The target is a late embryogenesis abundant protein from Wenzhouxiangellaceae that contains an LEA-2 subgroup domain.

Target sequence, possibly one domain of the protein: MCAGLVACGGGPRQVRGELPLVMLETLSLDGEGVVLQLAVRNINDTRLQINRVNVELRLDSAAAASLNSVPVDVQIPPRGRDMLHFEAMLEPRAVELLAALENNDRNSVGWQIEITFDPDRGRQRSEGSGFLHPVPGQPGRFR

Starting nanobody, numbered sequentially along the chain as the target is: QVQLQESGGGLVQAGGSLRLSCAASGNTRNILTIGWYRQAPGKEREFVAAIILGVRTKYADSVKGRFTISRDNAKNTVYLQMNSLKPEDTAVYYCASNFRVYWGQGTQVTVSS

Predicted starting complex, target first:
């Protein structure tokens, strides 16, 4: 029966680790799109293996960029973190919002991100949010 | 609400040079990037070069060292200087802004051997 506790509705004896914390650290314009740097922090005491991810970025609640099943192939030590690096195309509305930041028509733009880890094996998903500002002296870079 | 107009295309002998221009008009305040793409007959449109906020440049490997993108800071005009032209550079060249959101009509470049 102890070995069969999982069969009791898949419930209270199954311990899953906490999902990683995710933050958009920088967004940088590049000649064909943007480069996103995402920090992923493993908040568990066990090693975290991430092979592929989906990434959905929103700016001011509008769809801004998406990546489907891209390879990352990283291992994050217990309580460690890593910086993931993605190239993406921007939706037209996101271009308008970033132009407004660059032109000082706005001081900030809200960002929301959803990252799905290893989407082919399930839908474990982390979310993050914050605000983007222009980086002084660095045109086309935001954090 | 951005309009792009290319000019400067034409017929040139291999080894020669051409300068393409992309004039932007309309709401040019919102332009973050201006780039050049090209499409040869029967091929997909491919990236050539871009200038980001008038200061940073990026080039396709096939044109590095031969092509130079530049911007006149006092004008809304971007230039593509094409040197050491090869028959393989024959294509319709398109100006695009903001990561391919706005496009010009294209200008033909033909490089004869």
């Amino acid at each position: 029966m102890c070995a069969g506790l999982v069969a009791c509705g898949g419930g209270p004896r199954q311990v899953r680790g906490e999902l990683p914390l995710v933050m958009l650290e920088t967004l940088s314009l590049d000649g064909e799109g943007v480069v996103l740097q995402l920090a992923v922090r493993n908040i568990n005491d066990t090693r975290l293996q991430i092979n592929r991810v989906n990434v959905e970025l929103r700016l001011d609640s509008a769809a801004a960029a998406s990546l489907n099943s891209v390879p990352v192939d990283v291992q994050i030590p217990p309580r460690g973190r890593d910086m993931l690096h993605f190239e993406a195309m921007l939706e037209p509305r996101a271009v308008e919002l970033l132009a407004a930041l660059e032109n000082n028509d706005r001081n900030s733009v809200g960002w929301q991100i959803e990252i799905t880890f290893d989407p082919d094996r399930g839908r474990q998903r982390s979310e993050g949010s914050g605000f983007l500002h222009p980086v002084p002296g660095q045109p086309g870079r935001f954090r | 609400q951005v309009q792009l107009q290319e000019s400067g295309g034409g017929l040139v002998q291999a080894g020669g040079s051409l300068r393409l221009s992309c004039a932007a008009s309309g709401n040019t305040r919102n332009i973050l990037t201006i780039g050049w793409y090209r499409q040869a007959p029967g091929k997909e449109r491919e990236f050539v070069a871009a200038i980001i906020l008038g200061v940073r440049t990026k080039y396709a490997d096939s044109v590095k060292g031969r092509f130079t993108i530049s911007r006149d800071n006092a004008k809304n005009t971007v230039y593509l200087q094409m040197n050491s032209l090869k028959p393989e550079d024959t294509a319709v060249y398109y100006c695009a802004s903001n990561f391919r959101v706005y496009w010009g009509q294209g200008t033909q470049v033909t490089v004869s051997s």

All structures and outcomes here are computed rather than measured, and real binding may differ.

## Variant 1: position 33

The first change is T to Y at position 33, in the binder's CDR1, and predicted affinity falls sharply from that of the starting design, the initial baseline. T33 has no consistent contact with the target, whereas the tyrosine lies against target G31 and hydrogen-bonds to its backbone. These added contacts do not explain the loss, though the ring may be too bulky to sit comfortably beside this loop.

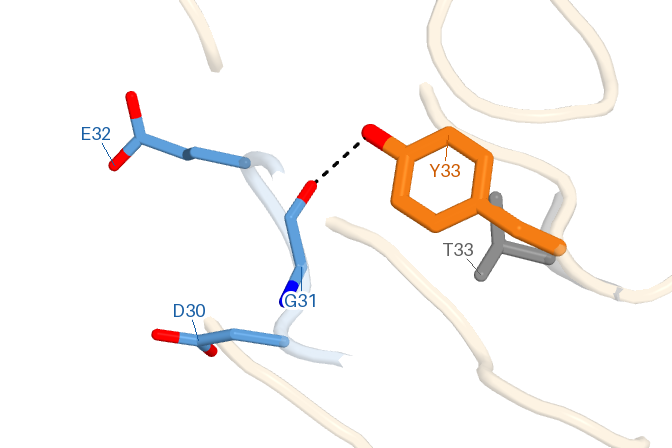
Binder T to Y at position 33 near target D30, G31 and E32, with the old side chain gray, the new one orange and target residues blue. Only one of the repeated predictions is pictured each time, with dashes for its possible hydrogen bonds; the text goes by what most predictions agree on, which may be fewer bonds.

## Variant 2: position 56

Changing R to G at position 56, in CDR2, has a strongly negative predicted effect. The arginine hydrogen-bonds to the backbone of target L29 and P139, bridging two segments far apart in sequence. Glycine has no side chain to do this, and the variant cannot be placed reliably on the target, which suggests that the bridge helps to anchor the binder.

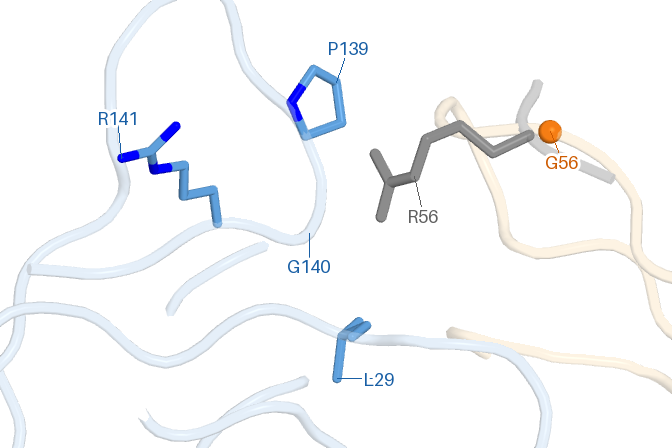
Binder R to G at position 56, with target L29, P139, G140 and R141.

## Variant 3: position 98

With N to D at position 98, in CDR3, the nanobody is predicted to bind more weakly. Both side chains rest against V95 in a target helix, so the contacts offer no explanation. Aspartate is almost the same shape as asparagine, and the cost may lie in bringing a charge against a nonpolar residue.

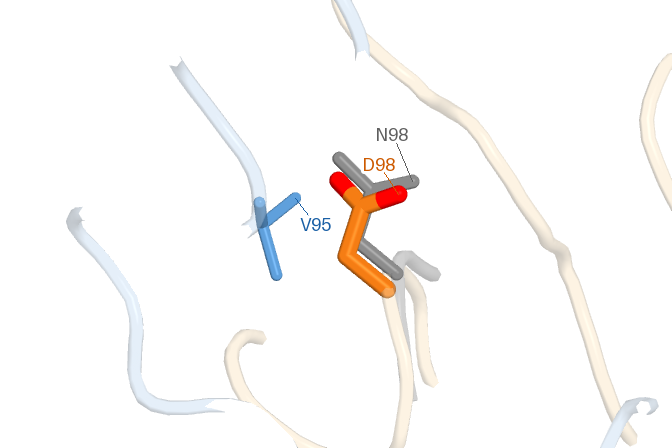
Binder N to D at position 98, with target V95.

## Variant 4: position 56

R to N at position 56 gives a poorer predicted binder than the baseline. Asparagine only grazes target P139 and makes neither of the arginine's backbone hydrogen bonds, while binder L53 also loses contact with target E102. Taken with the glycine result, this suggests that the site needs a hydrogen-bond donor with arginine's reach.

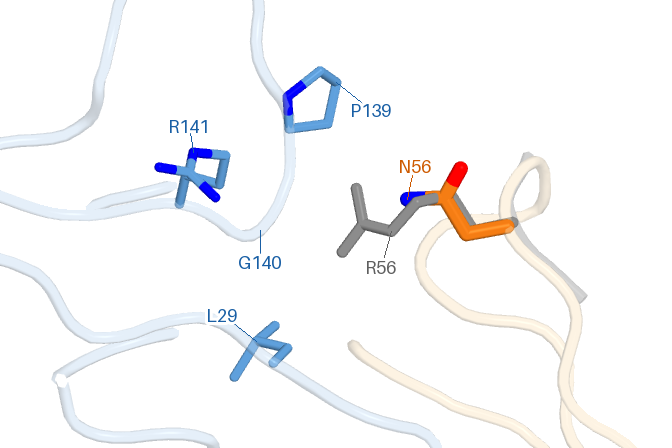
Binder R to N at position 56, with target L29, P139, G140 and R141.

## Variant 5: position 30

The change N to E at position 30, in CDR1, leaves predicted affinity about level. N30 sits against A99 and hydrogen-bonds to N103, both in the target helix. Glutamate keeps only a faint contact with A99, so the asparagine's interactions appear to contribute little.

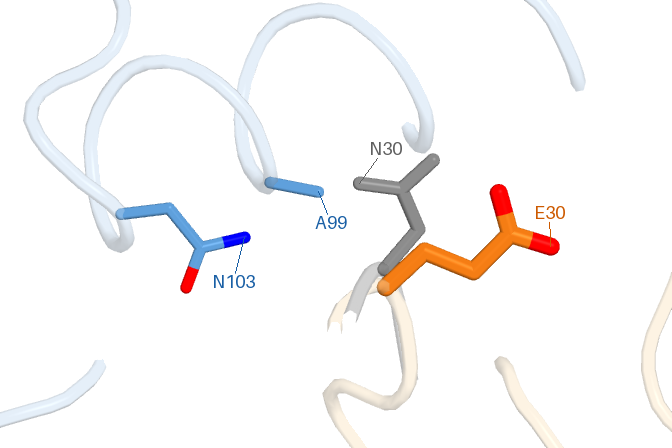
Binder N to E at position 30, with target A99 and N103.

## Variant 6: position 58

For K to D at position 58, in CDR2, the predicted effect is roughly neutral. A salt bridge to target D30 gives way to two negative charges close together, which would ordinarily be unfavorable. However, the aspartate also meets target G31 and hydrogen-bonds to its backbone. That may compensate, or the salt bridge may have been worth little. The baseline keeps K58.

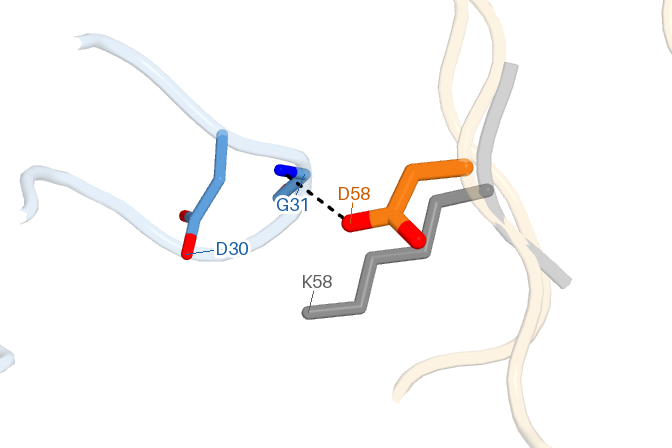
Binder K to D at position 58, with target D30 and G31.

## Variant 7: position 30

N to V at position 30 is predicted to bind about as tightly as the baseline. Like glutamate, valine merely brushes target A99 and lacks the hydrogen bond to N103. Since polar, acidic and nonpolar residues fare alike, this position seems peripheral, and N30 stays.

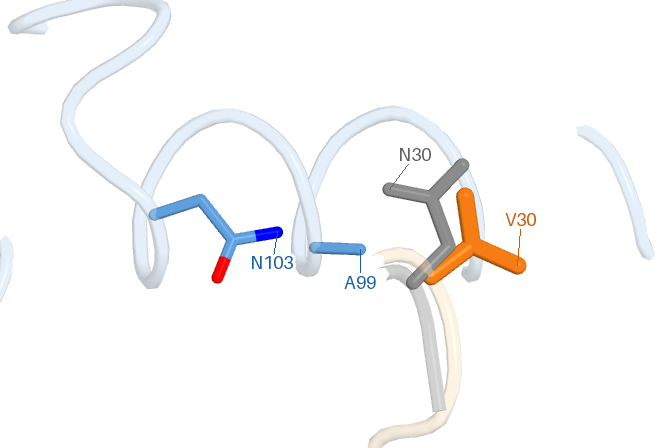
Binder N to V at position 30, with target A99 and N103.

## Variant 8: position 53

Predicted affinity rises with L to V at position 53, in CDR2. Leucine contacts target E102 and P139, while the shorter valine keeps P139 and exchanges E102 for G140. A compact, branched side chain may fit more closely against this proline and glycine, where the loop's backbone is accessible. This variant becomes the baseline.

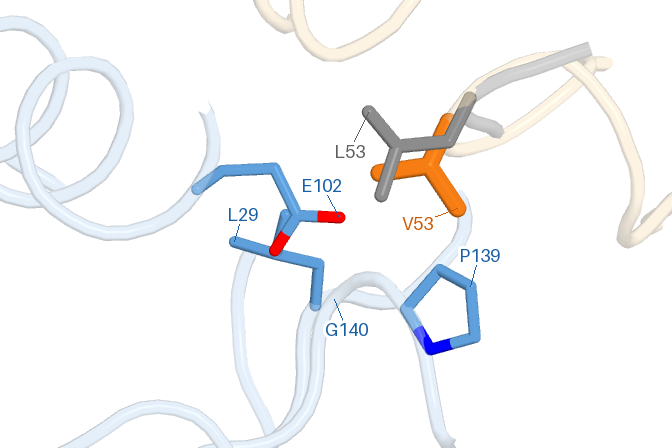
Binder L to V at position 53, with target L29, E102, P139 and G140.

## Variant 9: position 101

Adding V to L at position 101, in CDR3, yields a better predicted binder. Valine touches only target P92, but leucine extends to V95 on the next turn of the helix, plausibly covering more nonpolar surface. Elsewhere, binder V53 gains contact with target E102, and binder F99 loses contact with target L29. The baseline now carries both V53 and L101.

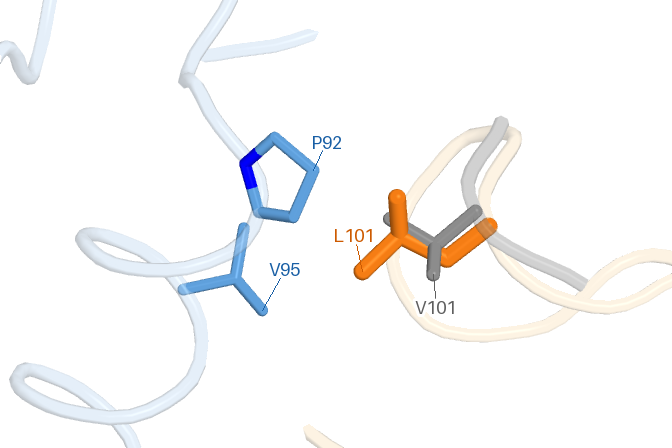
Binder V to L at position 101, with target P92 and V95.

## Variant 10: position 32

After L to N at position 32, in CDR1, the design is far inferior by the score. Binder L32 nestles between target strand residue L29 and helix residues L98, A99 and E102. With asparagine, no dependable binding arrangement emerges. The two side chains are similar in size, so the likely difficulty is a polar amide in a largely hydrophobic site.

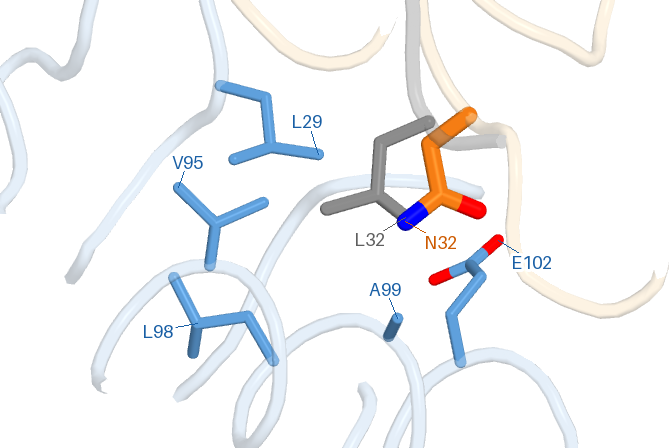
Binder L to N at position 32, laid onto the earlier design's pose, with target L29, V95, L98, A99 and E102.

## Variant 11: position 99

F to Y at position 99, in CDR3, makes little difference to predicted affinity. Both rings lie against target G31, E32, G33, L90 and V95, and tyrosine adds hydrogen bonds to the backbone of D30 and G33. These may only repay the cost of taking its hydroxyl out of water. The change is not carried forward.

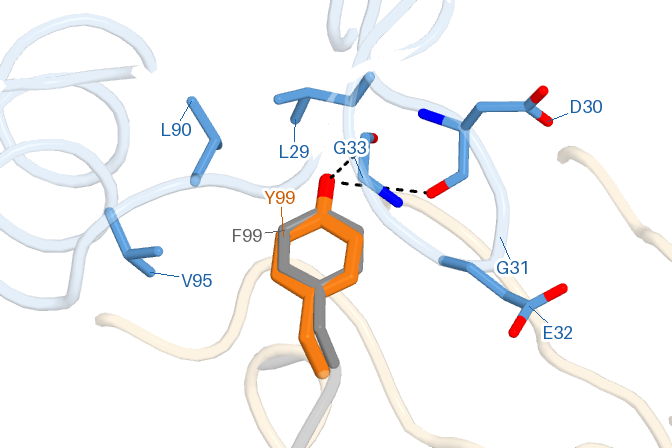
Binder F to Y at position 99, with target L29, D30, G31, E32, G33, L90 and V95.

## Variant 12: position 32

The predicted effect of L to D at position 32 is strongly negative. As with asparagine, the placement of the binder becomes uncertain. Aspartate would put a charge where leucine meets target L29, L98 and A99, and near the like charge of E102. Because neutral asparagine also fares badly, lost hydrophobic contact is the simpler common explanation.

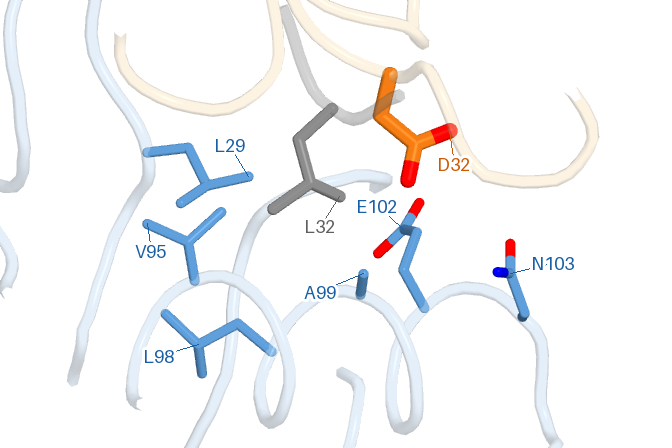
Binder L to D at position 32, laid onto the earlier design's pose, with target L29, V95, L98, A99, E102 and N103.

## Variant 13: position 98

A design with N to Y at position 98 is predicted to bind much more weakly. Despite its size, tyrosine hardly reaches target V95, which asparagine contacts. Binder R29 and N30 each lose a hydrogen bond to target N103, and binder L32 moves from E102 to V95, while binder F99 picks up target M89. The ring may displace the binder along the helix. With the aspartate result, this points to a preference for a small, neutral residue.

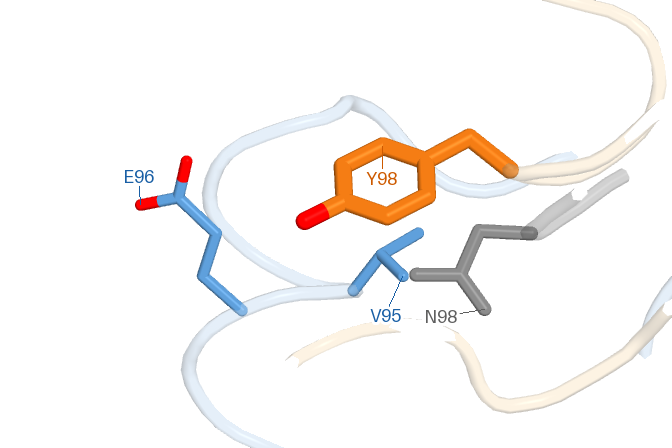
Binder N to Y at position 98, with target V95 and E96.

## Variant 14: position 99

With F to W at position 99, the nanobody is predicted to bind more tightly. Tryptophan keeps target E32, G33 and L90, gives up G31 and V95, and reaches the strand residues L29, V34 and M89. It also hydrogen-bonds to the backbone of D30 and G33. Tyrosine bonds to the same residues without benefit, so the broader hydrophobic contact is the likelier source of the gain. Binder V55 now meets target P139, while binder R29 and N30 each lose a hydrogen bond to N103, suggesting that those bonds are dispensable. W99 joins V53 and L101 in the baseline.

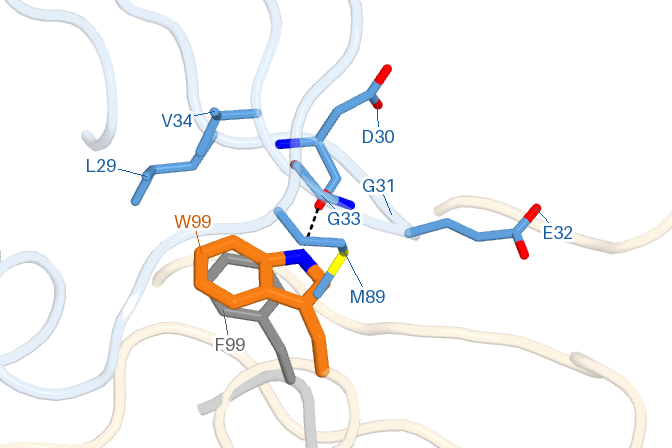
Binder F to W at position 99, with target L29, D30, G31, E32, G33, V34 and M89.

## Variant 15: position 99

Predicted affinity falls steeply with W to M at position 99. Methionine touches target E32, G33 and V95, but loses L29, V34, M89, L90 and the backbone hydrogen bonds. Binder R100 forms a salt bridge with target E32, and binder K58 shifts its close contact from G31 to D30, without making up the loss. Hydrophobicity alone seems insufficient here, as a slender, flexible chain cannot fill the space an aromatic ring does.

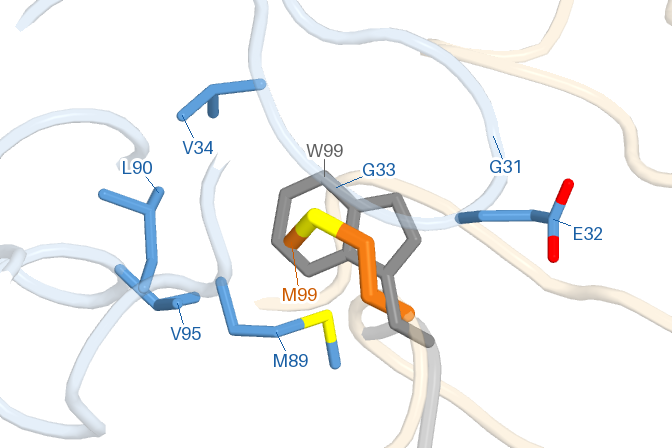
Binder W to M at position 99, with target G31, E32, G33, V34, M89, L90 and V95.

## Variant 16: position 32

L to A at position 32 produces a much poorer predicted binder. In the current baseline, leucine is bedded against target L29, V95, L98 and A99, whereas alanine just skims L29 and V95. Alanine introduces no polar group, so the site appears to require enough bulk as well as nonpolar character.

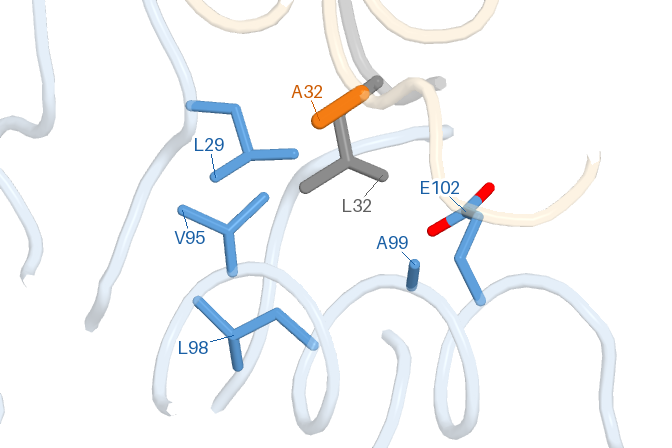
Binder L to A at position 32, with target L29, V95, L98, A99 and E102.

## Variant 17: position 99

The variant with W to R at position 99 is far inferior by the score, and its position on the target cannot be modelled with confidence. Arginine is large and can donate hydrogen bonds, but it would bring a charge to the nonpolar surface of target L29, V34, M89 and L90. Even with acidic D30 and E32 nearby, this site seems to call for an aromatic ring.

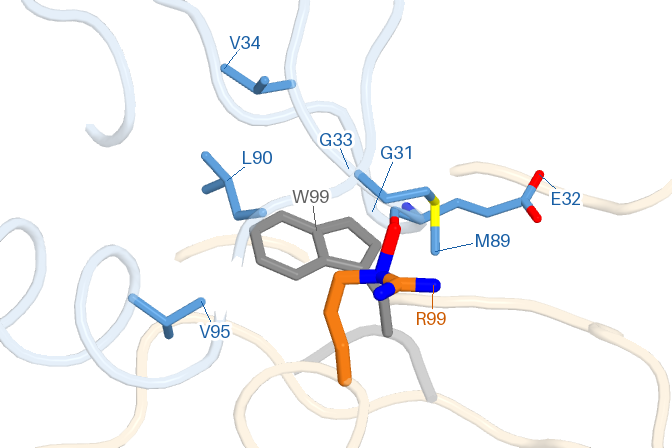
Binder W to R at position 99, with target G31, E32, G33, V34, M89, L90 and V95.

## The final design and the target's preferences

The best design is variant 14, which combines L to V at position 53, V to L at position 101 and F to W at position 99. It is predicted to bind far more tightly than the starting nanobody, and its interface is modelled with confidence.

Final sequence: QVQLQESGGGLVQAGGSLRLSCAASGNTRNILTIGWYRQAPGKEREFVAAIIVGVRTKYADSVKGRFTISRDNAKNTVYLQMNSLKPEDTAVYYCASNWRLYWGQGTQVTVSS

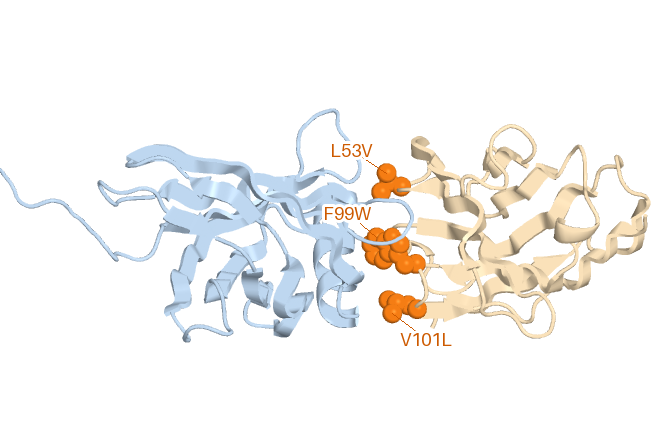
The final complex, with the target pale blue, the binder pale orange and side chains that differ from the start shown as orange spheres.

The predictions favor an interface carried by binder positions 32, 56 and 99. Position 32 needs a substantial hydrophobic residue such as leucine between target L29 and the helix. Position 56 needs arginine's reach to the backbone of target L29 and P139. Position 99 needs an aromatic ring, with tryptophan the best of those tried, spanning the target's D30 to G33 loop and the neighboring strands. Around these, the predictions favor compact valine at 53 against target P139 and G140, leucine at 101 against P92, and asparagine at 98 against V95. Binder positions 30 and 58 tolerate the substitutions tried.

The changes to avoid, by these predictions, are polar or very small residues at binder position 32, short side chains at 56, methionine or arginine at 99, aspartate at 98, and tyrosine at 33 or 98. Overall, they favor close nonpolar fit over additional hydrogen bonds or salt bridges, provided that R56 keeps its hold on the target backbone.